# Side-chain replacements in an antibody Fv modelled against a bacterial Trm112 family protein

The surface that the Fv covers on this bacterial Trm112 family protein comprises a helical stretch near the amino terminus, the loop following it, a second loop leading into a strand, and a later helical region. All structures and outcomes here are computational predictions of binding, and none has been measured.

Target sequence: MRCPVAVRYTDREDPGRLRLVKDSWLVCDDSQYKYPIRDGIPVMLPEEGEKWKDVAEDDLPVPPPPESSS

Starting Fv: VH: EVKLEESGAELVRPGASVTLSCAASGYPFASGPMHWVKQPPVGGLEWIGTLAANRGEIAYNQNFKGRATLTADKSSSTAYMELRSLTSEDSAVYYCTRPGLGRDSSGSVYAKFYWGQGTSVTVSS VL: DIQMTQSPSSLSASLGGKVTITCQSSQDISIFLGWYQHKPGKGPRLLIHYIDKLLPDIPSRFSGSGSGRDYSFSISNLEPEDTATYYCLQDYSYPWTFGAGTKLELK

Predicted complex (target, then binder):
Amino acid sequence: MRCPVAVRYTDREDPGRLRLVKDSWLVCDDSQYKYPIRDGIPVMLPEEGEKWKDVAEDDLPVPPPPESSS
Amino acid sequence: EVKLEESGAELVRPGASVTLSCAASGYPFASGPMHWVKQPPVGGLEWIGTLAANRGEIAYNQNFKGRATLTADKSSSTAYMELRSLTSEDSAVYYCTRPGLGRDSSGSVYAKFYWGQGTSVTVSS
Amino acid sequence: DIQMTQSPSSLSASLGGKVTITCQSSQDISIFLGWYQHKPGKGPRLLIHYIDKLLPDIPSRFSGSGSGRDYSFSISNLEPEDTATYYCLQDYSYPWTFGAGTKLELK
């Protein structure tokens, strides 16, 4: 399971590693993208990662909020 | 400042080969794979292929199968594309482009594609 | 291969006006749709990434949107330097494919 953005924009070996944070988020240190885990399911969508990329890791809400309507 | 500097114009005969270079400097925080793109004199842009030299990952457009070879010299931060068995159909401007992630002054990550200025290749008999 | 159908092929517009260019993808491309400006003698310049995200230093008069497989790109308050050819690009899957381009001229 890898960050979908990191593999596109970095050429390092083993890109896009994810850390479990607060038992509710998958955080990619290569991109700053954060992906919520909703109802036990990681939401590995680039648009979710982009939405949360500027939120500091310590400020990530628990539980992750439901997805806003588009 | 990130720059991609491409090699100079080439005039070559049909059937010959050419090697184009793309030197990178001022790398963004997360440099991406190098891609190559063709702009023929008439028509739009066509992707040739990509090389992620640090991962050893490579892909080619089937239209260039067996005629294009992408390589890199990591010590000089230079990517290369060799095109073989040239025909007049290969006369075009060739670009290198690299996606990457940078940080602004607030530490926010953003994505950007960096492009070279293009190398003109003319294949004439 | 994913086909990107771009229209129109050319536009002529007045200073201060607005134009809209469209692309349609033949398959789902997630958010991986960009818009490029290309002027003769220069490399393409990325204006909009991920459908609607303006790059730093790109004026807000440029905009993008998308729904389903239909994508739009608009320039408002047209300025003379906006004379260029504009392309959409999908980078969802290899091979990357571009729209055929839209040549914009100001009158």

Numbering runs sequentially along each chain and follows no antibody scheme. Binder residues are labelled heavy or light, and all others belong to the target. Each variant is built on, and compared with, the best design so far, called the incumbent.

In the starting model, heavy CDR-H3 and light-chain residues surround target Tyr9, while CDR-H1 and CDR-H2 hydrogen-bond to Asp11. CDR-H3 also reaches Gln32, Lys53 and Asp54, and the light chain covers Arg8, Pro46 and Glu47.

## 1. Heavy 52 and 55

When heavy p.Ala52Lys and p.Arg55Tyr are modelled, the complex is predicted to be destabilized. In the incumbent's CDR-H2, heavy Ala52 grazes Asp11, while heavy Arg55 hydrogen-bonds to the backbone of Val7 and Thr10 and rests against Asp11 and Pro15. Tyrosine lacks arginine's charge and flexible reach, which may matter beside this acidic loop, but the variant cannot be placed reliably.

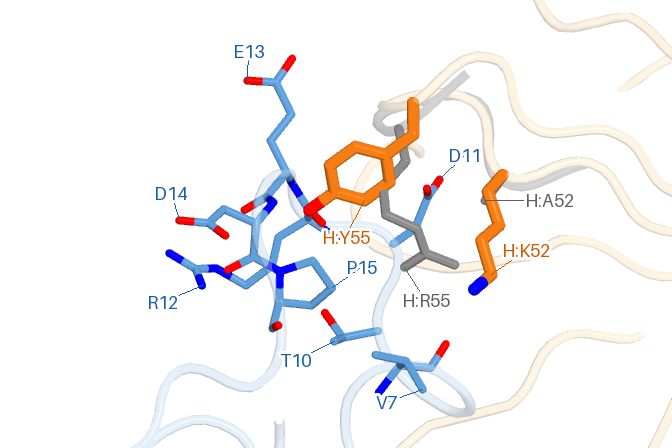
Heavy p.Arg55Tyr and p.Ala52Lys near target Val7, Asp11 and Pro15, with old side chains gray, new ones orange and target residues blue. Only one of the repeated predictions is pictured each time, with dashes for its possible hydrogen bonds; a bond that most other predictions lack is treated as absent in the text.

## 2. Heavy 55 and 100, light 31 and 50

Grafting heavy p.Arg55Thr and p.Gly100Ser with light p.Ile31Asn and p.Tyr50His onto the incumbent loosens its predicted grip. The binder shifts. Heavy Thr55 and light His50 make no lasting contact, giving up the arginine's bonds and the tyrosine's hold on Tyr9, and light Asn31 loses the isoleucine's contact with Pro46. Heavy Ser100 gains a backbone hydrogen bond to Tyr9 and touches Asp11, apparently too little to compensate.

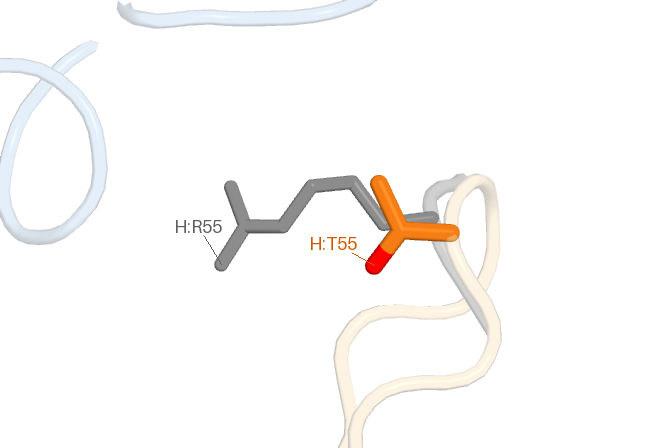
Heavy p.Arg55Thr in superposition, with no target residue near enough to draw.

## 3. Heavy 111 and 113, light 30 and 53

Between the incumbent and the variant with heavy p.Ala111Val and p.Phe113Leu plus light p.Ser30Phe and p.Lys53Thr, the better predicted binder is the incumbent, by far. Heavy Ala111 and Phe113 originally lie against Tyr9, whereas the light positions only skim Pro46, Glu47 and Glu50. Adding a branch and removing a ring could spoil the fit around Tyr9, although no dependable complex emerges to test this.

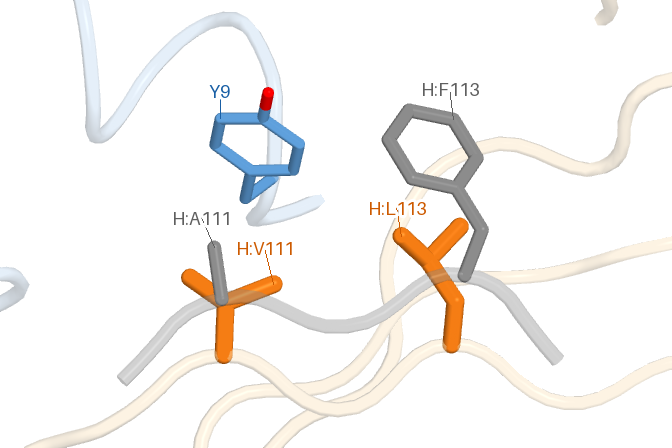
Heavy p.Ala111Val and p.Phe113Leu beside target Tyr9.

## 4. Heavy 52, 54 and 55, light 92

The variant with heavy p.Ala52His, p.Asn54Lys and p.Arg55Tyr plus light p.Tyr92Gln looks, in prediction, like a large step backward. It replaces much of the CDR-H2 surface facing Asp11, including the hydrogen-bonding heavy Asn54 and Arg55, along with a light residue whose backbone bonds to Arg8. Its position is uncertain, but offering lysine to an acidic loop evidently does not rescue this combination.

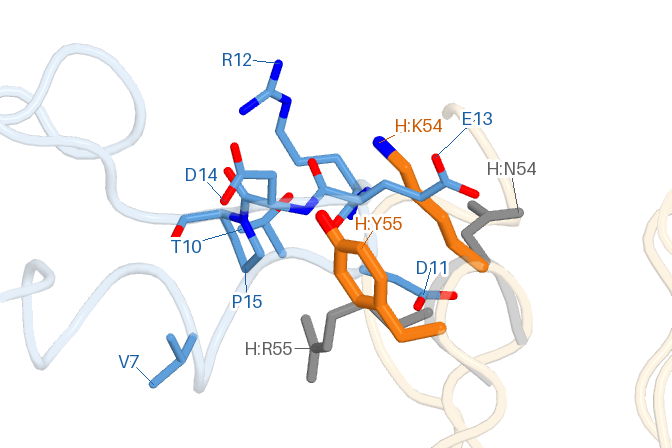
Heavy p.Arg55Tyr and p.Asn54Lys near target Thr10, Asp11 and Pro15.

## 5. Heavy 32

When heavy p.Gly32Arg is modelled, the predicted complex is destabilized. The CDR-H1 glycine makes a backbone hydrogen bond with Tyr9. The arginine instead bonds to the backbone of Arg8 and Thr10, and heavy Arg98 gains a salt bridge to Asp11. However, heavy Ser31 and Asn54 lose contacts with Asp11, and heavy Arg55 its bond to Thr10. The long side chain seems to displace a better arrangement.

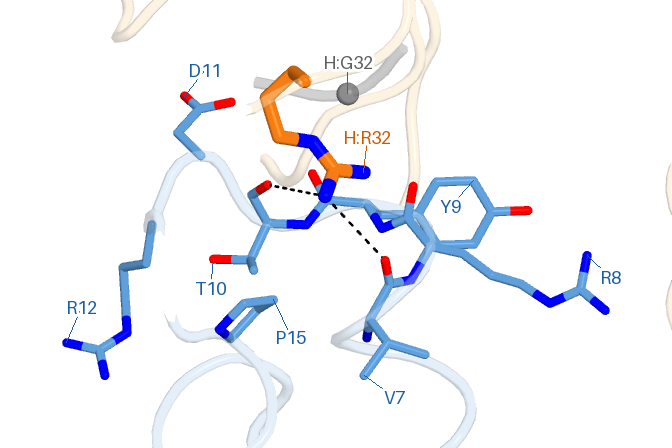
Heavy p.Gly32Arg among target Arg8, Tyr9, Thr10 and Asp11.

## 6. Heavy 32

Introducing heavy p.Gly32Ser leaves the incumbent's predicted grip essentially unchanged. Serine only brushes Tyr9, Thr10 and Asp11 and lacks the glycine's backbone bond. That bond thus appears dispensable, and a small side chain probably fits without disturbing its neighbours.

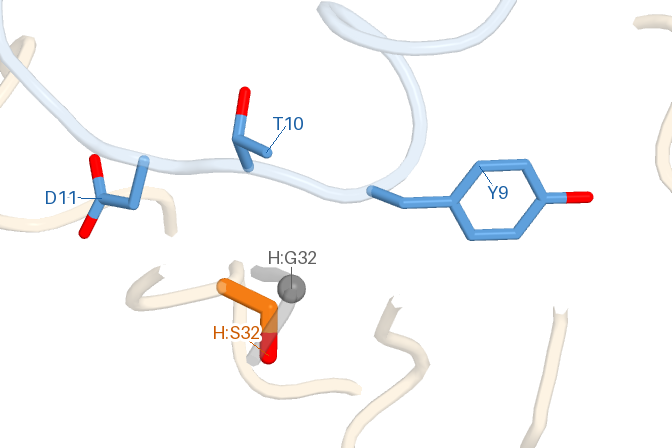
Heavy p.Gly32Ser beside target Tyr9, Thr10 and Asp11.

## 7. Heavy 33, 55, 99 and 100

Of the incumbent and the variant with heavy p.Pro33Asp, p.Arg55Ser, p.Pro99Met and p.Gly100Met, the incumbent is predicted to bind much better. The variant has no trustworthy placement. It removes heavy Arg55, puts an acid near Asp11, and substitutes long methionines for compact residues beside Tyr9. Lost bonds, repulsion and crowding are all plausible causes.

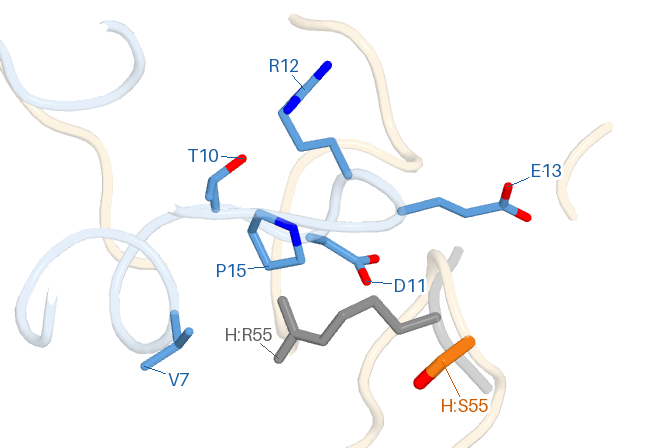
Heavy p.Arg55Ser near target Val7, Thr10, Asp11 and Pro15.

## 8. Heavy 109

The heavy p.Val109Ala variant looks, in prediction, like neither a gain nor a loss. The CDR-H3 valine touches target Ser31 and Gln32 and bonds through its backbone to Gln32 and Lys53. Alanine keeps only the Lys53 bond, while heavy Gly107 releases Gln32 and light Tyr50 no longer leans on Tyr9. These contacts seem to contribute little.

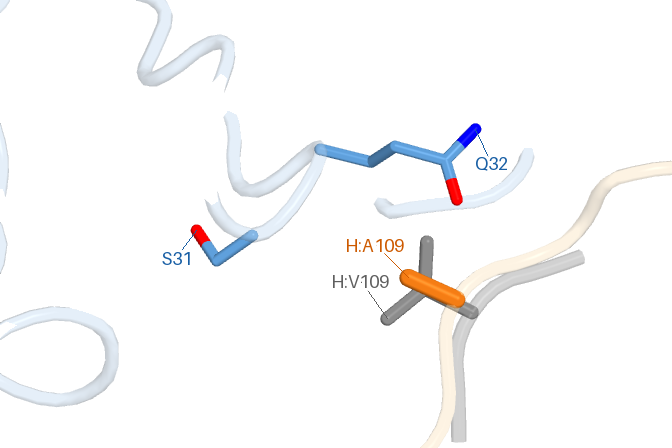
Heavy p.Val109Ala beside target Ser31 and Gln32.

## 9. Heavy 54, 99 and 101, light 92

When heavy p.Asn54Ser, p.Pro99Val and p.Leu101Phe are modelled with light p.Tyr92Arg, the complex is predicted to be less stable. Heavy Pro99 and Leu101 originally flank Tyr9, heavy Asn54 engages Asp11, and light Tyr92 bonds to Arg8. Reshaping the Tyr9 pocket or bringing positive charge near Arg8 might be costly, but the binding geometry is too uncertain to tell.

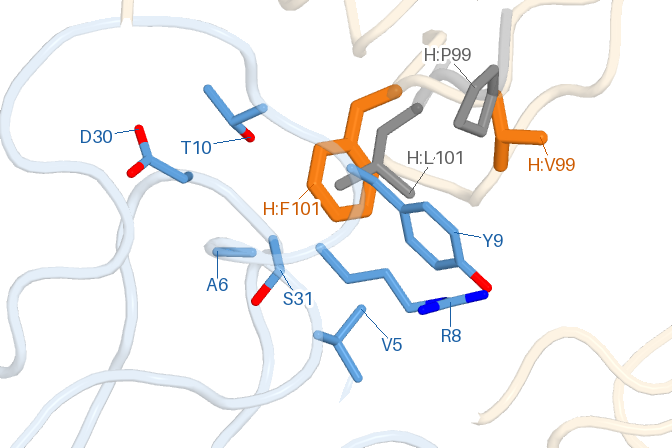
Heavy p.Leu101Phe and p.Pro99Val near target Tyr9, Asp30 and Ser31.

## 10. Heavy 107, light 32

Grafting heavy p.Gly107Tyr and light p.Phe32Asn onto the incumbent greatly loosens its predicted grip. Heavy Gly107 bonds through its backbone to Gln32, and light Phe32 covers Arg8 and Pro46. No convincing complex results. Tyrosine may not fit the glycine's place in the loop, and asparagine cannot supply the ring's broad nonpolar face.

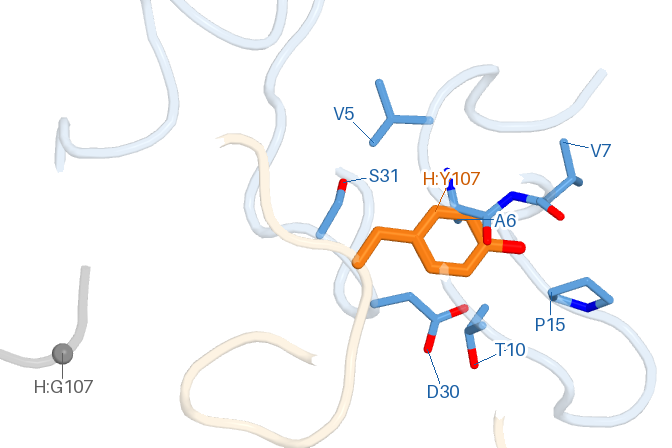
Heavy p.Gly107Tyr near target Val7, Asp30 and Ser31.

## 11. Heavy 53 and 101, light 32 and 49

Between the incumbent and the variant with heavy p.Ala53Asn and p.Leu101Trp plus light p.Phe32Gln and p.His49Met, prediction strongly favors the incumbent. Heavy Ala53 originally bonds through its backbone to Asp11, and the framework residue light His49 hydrogen-bonds to Tyr9. Methionine cannot reproduce the histidine's bond, tryptophan may crowd Tyr9, and the light Phe32 ring is again removed. Without a reliable placement, these explanations remain conjectural.

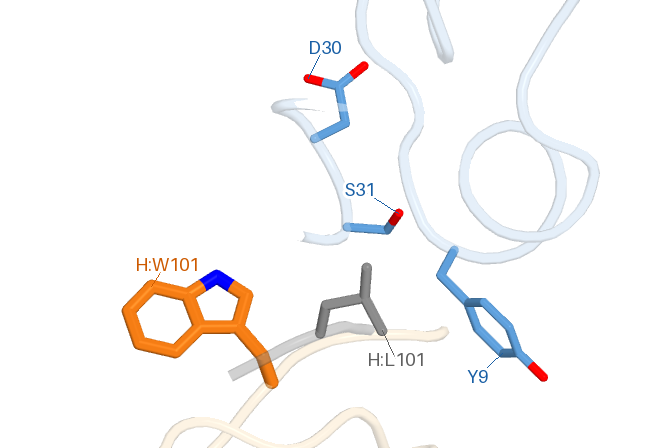
Heavy p.Leu101Trp near target Tyr9, Asp30 and Ser31.

## 12. Heavy 30

The heavy p.Ala30Arg variant looks like an improvement in predicted binding and becomes the incumbent. Where the CDR-H1 alanine merely skirts Tyr9 and Thr10, arginine lies along Thr10, hydrogen-bonds to the backbone of Asp29 and Asp30, and forms a salt bridge with Asp30. Its length and charge appear to recruit this acidic loop, outweighing losses that include the bonds from heavy Gly107 to Gln32 and light Tyr50 to Tyr9.

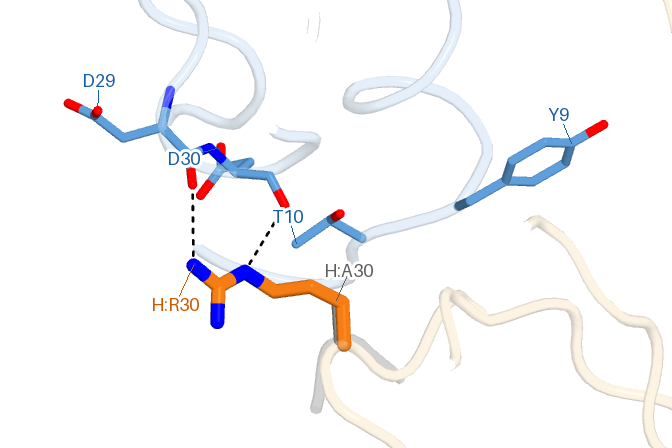
Heavy p.Ala30Arg with target Tyr9, Thr10, Asp29 and Asp30.

## 13. Light 31 and 92

When light p.Ile31Phe and p.Tyr92Glu are modelled, the predicted complex is stabilized, and both are carried forward. In CDR-L1, light Phe31 extends the isoleucine's coverage of Pro46 and Glu47 to Glu50, and light Phe32 gains contact with Val5. In CDR-L3, light Glu92 retains the backbone bond to Arg8. Broader coverage and an acid near Arg8 could each help, but their contributions are not separated.

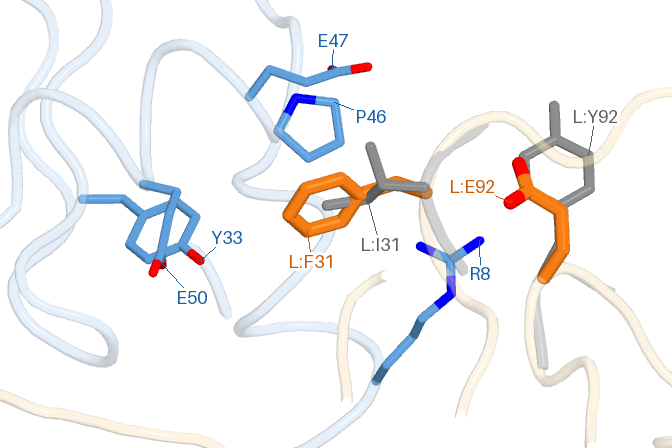
Light p.Ile31Phe and p.Tyr92Glu near target Arg8, Pro46, Glu47 and Glu50.

## 14. Heavy 29

Adding heavy p.Phe29Tyr leaves the incumbent's predicted grip about the same, and it is not retained. The phenylalanine hardly meets Asp29 and Asp30, whereas the tyrosine hydrogen-bonds to the Asp29 backbone. Heavy Arg30, however, loses its own bond there and approaches the like-charged Arg12. Although heavy Gly107 regains Gln32, the changes seem to cancel.

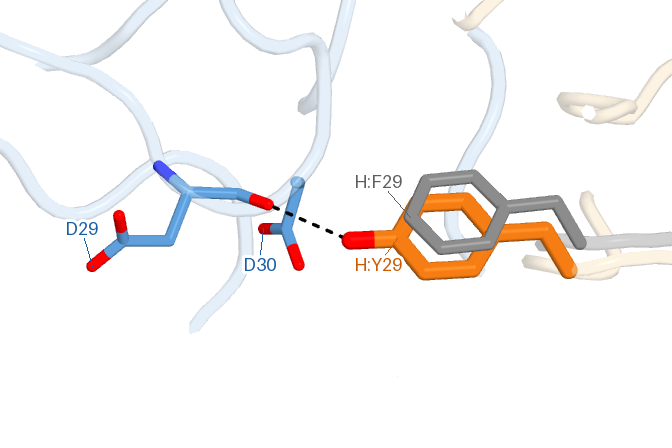
Heavy p.Phe29Tyr beside target Asp29 and Asp30.

## 15. Heavy 29, 99 and 102, light 93

Of the incumbent and the variant with heavy p.Phe29Tyr, p.Pro99Ser and p.Gly102Ser plus light p.Ser93Tyr, the better predicted binder is the variant, and all four replacements are kept. Heavy Tyr29 now bonds to the backbone of both Asp29 and Asp30. Heavy Ser99 touches Tyr9 as the proline did, while heavy Ser102 and light Tyr93, like their predecessors, make no persistent contact. Heavy Pro33 moves from Asp11 to Tyr9, heavy Gly32 loses its Tyr9 bond, and heavy Arg55 gains a backbone bond to Asp11. Since heavy Tyr29 alone is neutral, the gain presumably requires at least one other replacement, perhaps through altered loop shape.

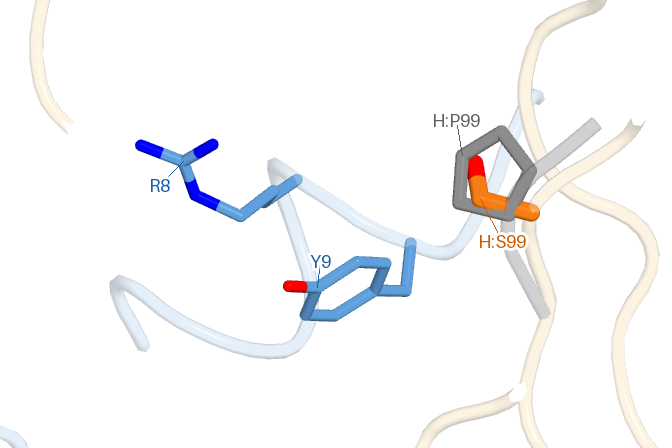
Heavy p.Pro99Ser beside target Arg8 and Tyr9.

## What the predictions favor on this target

The best design is variant 15, which has a confidently modelled interface and is predicted to bind far better than the starting Fv.

Final Fv: VH: EVKLEESGAELVRPGASVTLSCAASGYPYRSGPMHWVKQPPVGGLEWIGTLAANRGEIAYNQNFKGRATLTADKSSSTAYMELRSLTSEDSAVYYCTRSGLSRDSSGSVYAKFYWGQGTSVTVSS VL: DIQMTQSPSSLSASLGGKVTITCQSSQDISFFLGWYQHKPGKGPRLLIHYIDKLLPDIPSRFSGSGSGRDYSFSISNLEPEDTATYYCLQDEYYPWTFGAGTKLELK

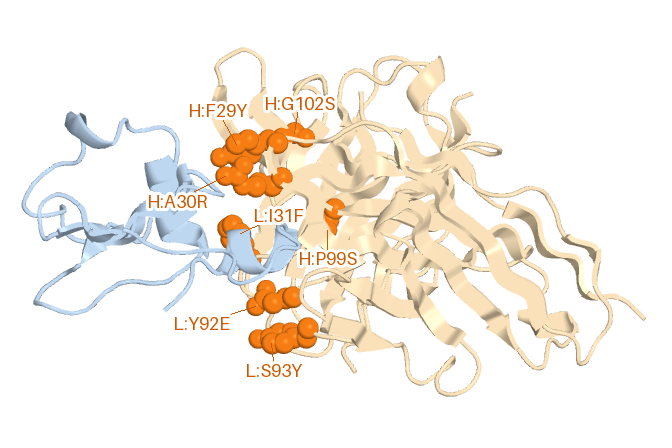
The whole final complex, with the target pale blue, the binder pale orange and side chains that differ from the start as orange spheres.

The predictions favor a close enclosure of Tyr9 by compact residues at heavy 33, 99 and 111, together with heavy Leu101, heavy Phe113 and a hydrogen bond from light His49. The acidic loops suit well-placed arginines, with heavy Arg55 beside Asp11 and heavy Arg30 at Asp30, the latter being the only gain traced to a single replacement. On the light chain, the favored design spreads rings at positions 31 and 32 over the helical surfaces and places acids near Arg8, where light Asp91 forms a salt bridge.

Heavy 32 is best kept small, whereas heavy 109 tolerates trimming. Replacing heavy Arg55, making light 32 polar, and adding bulk around Tyr9 all accompany weaker predicted binding and are best avoided, although each is seen only in combination with other changes.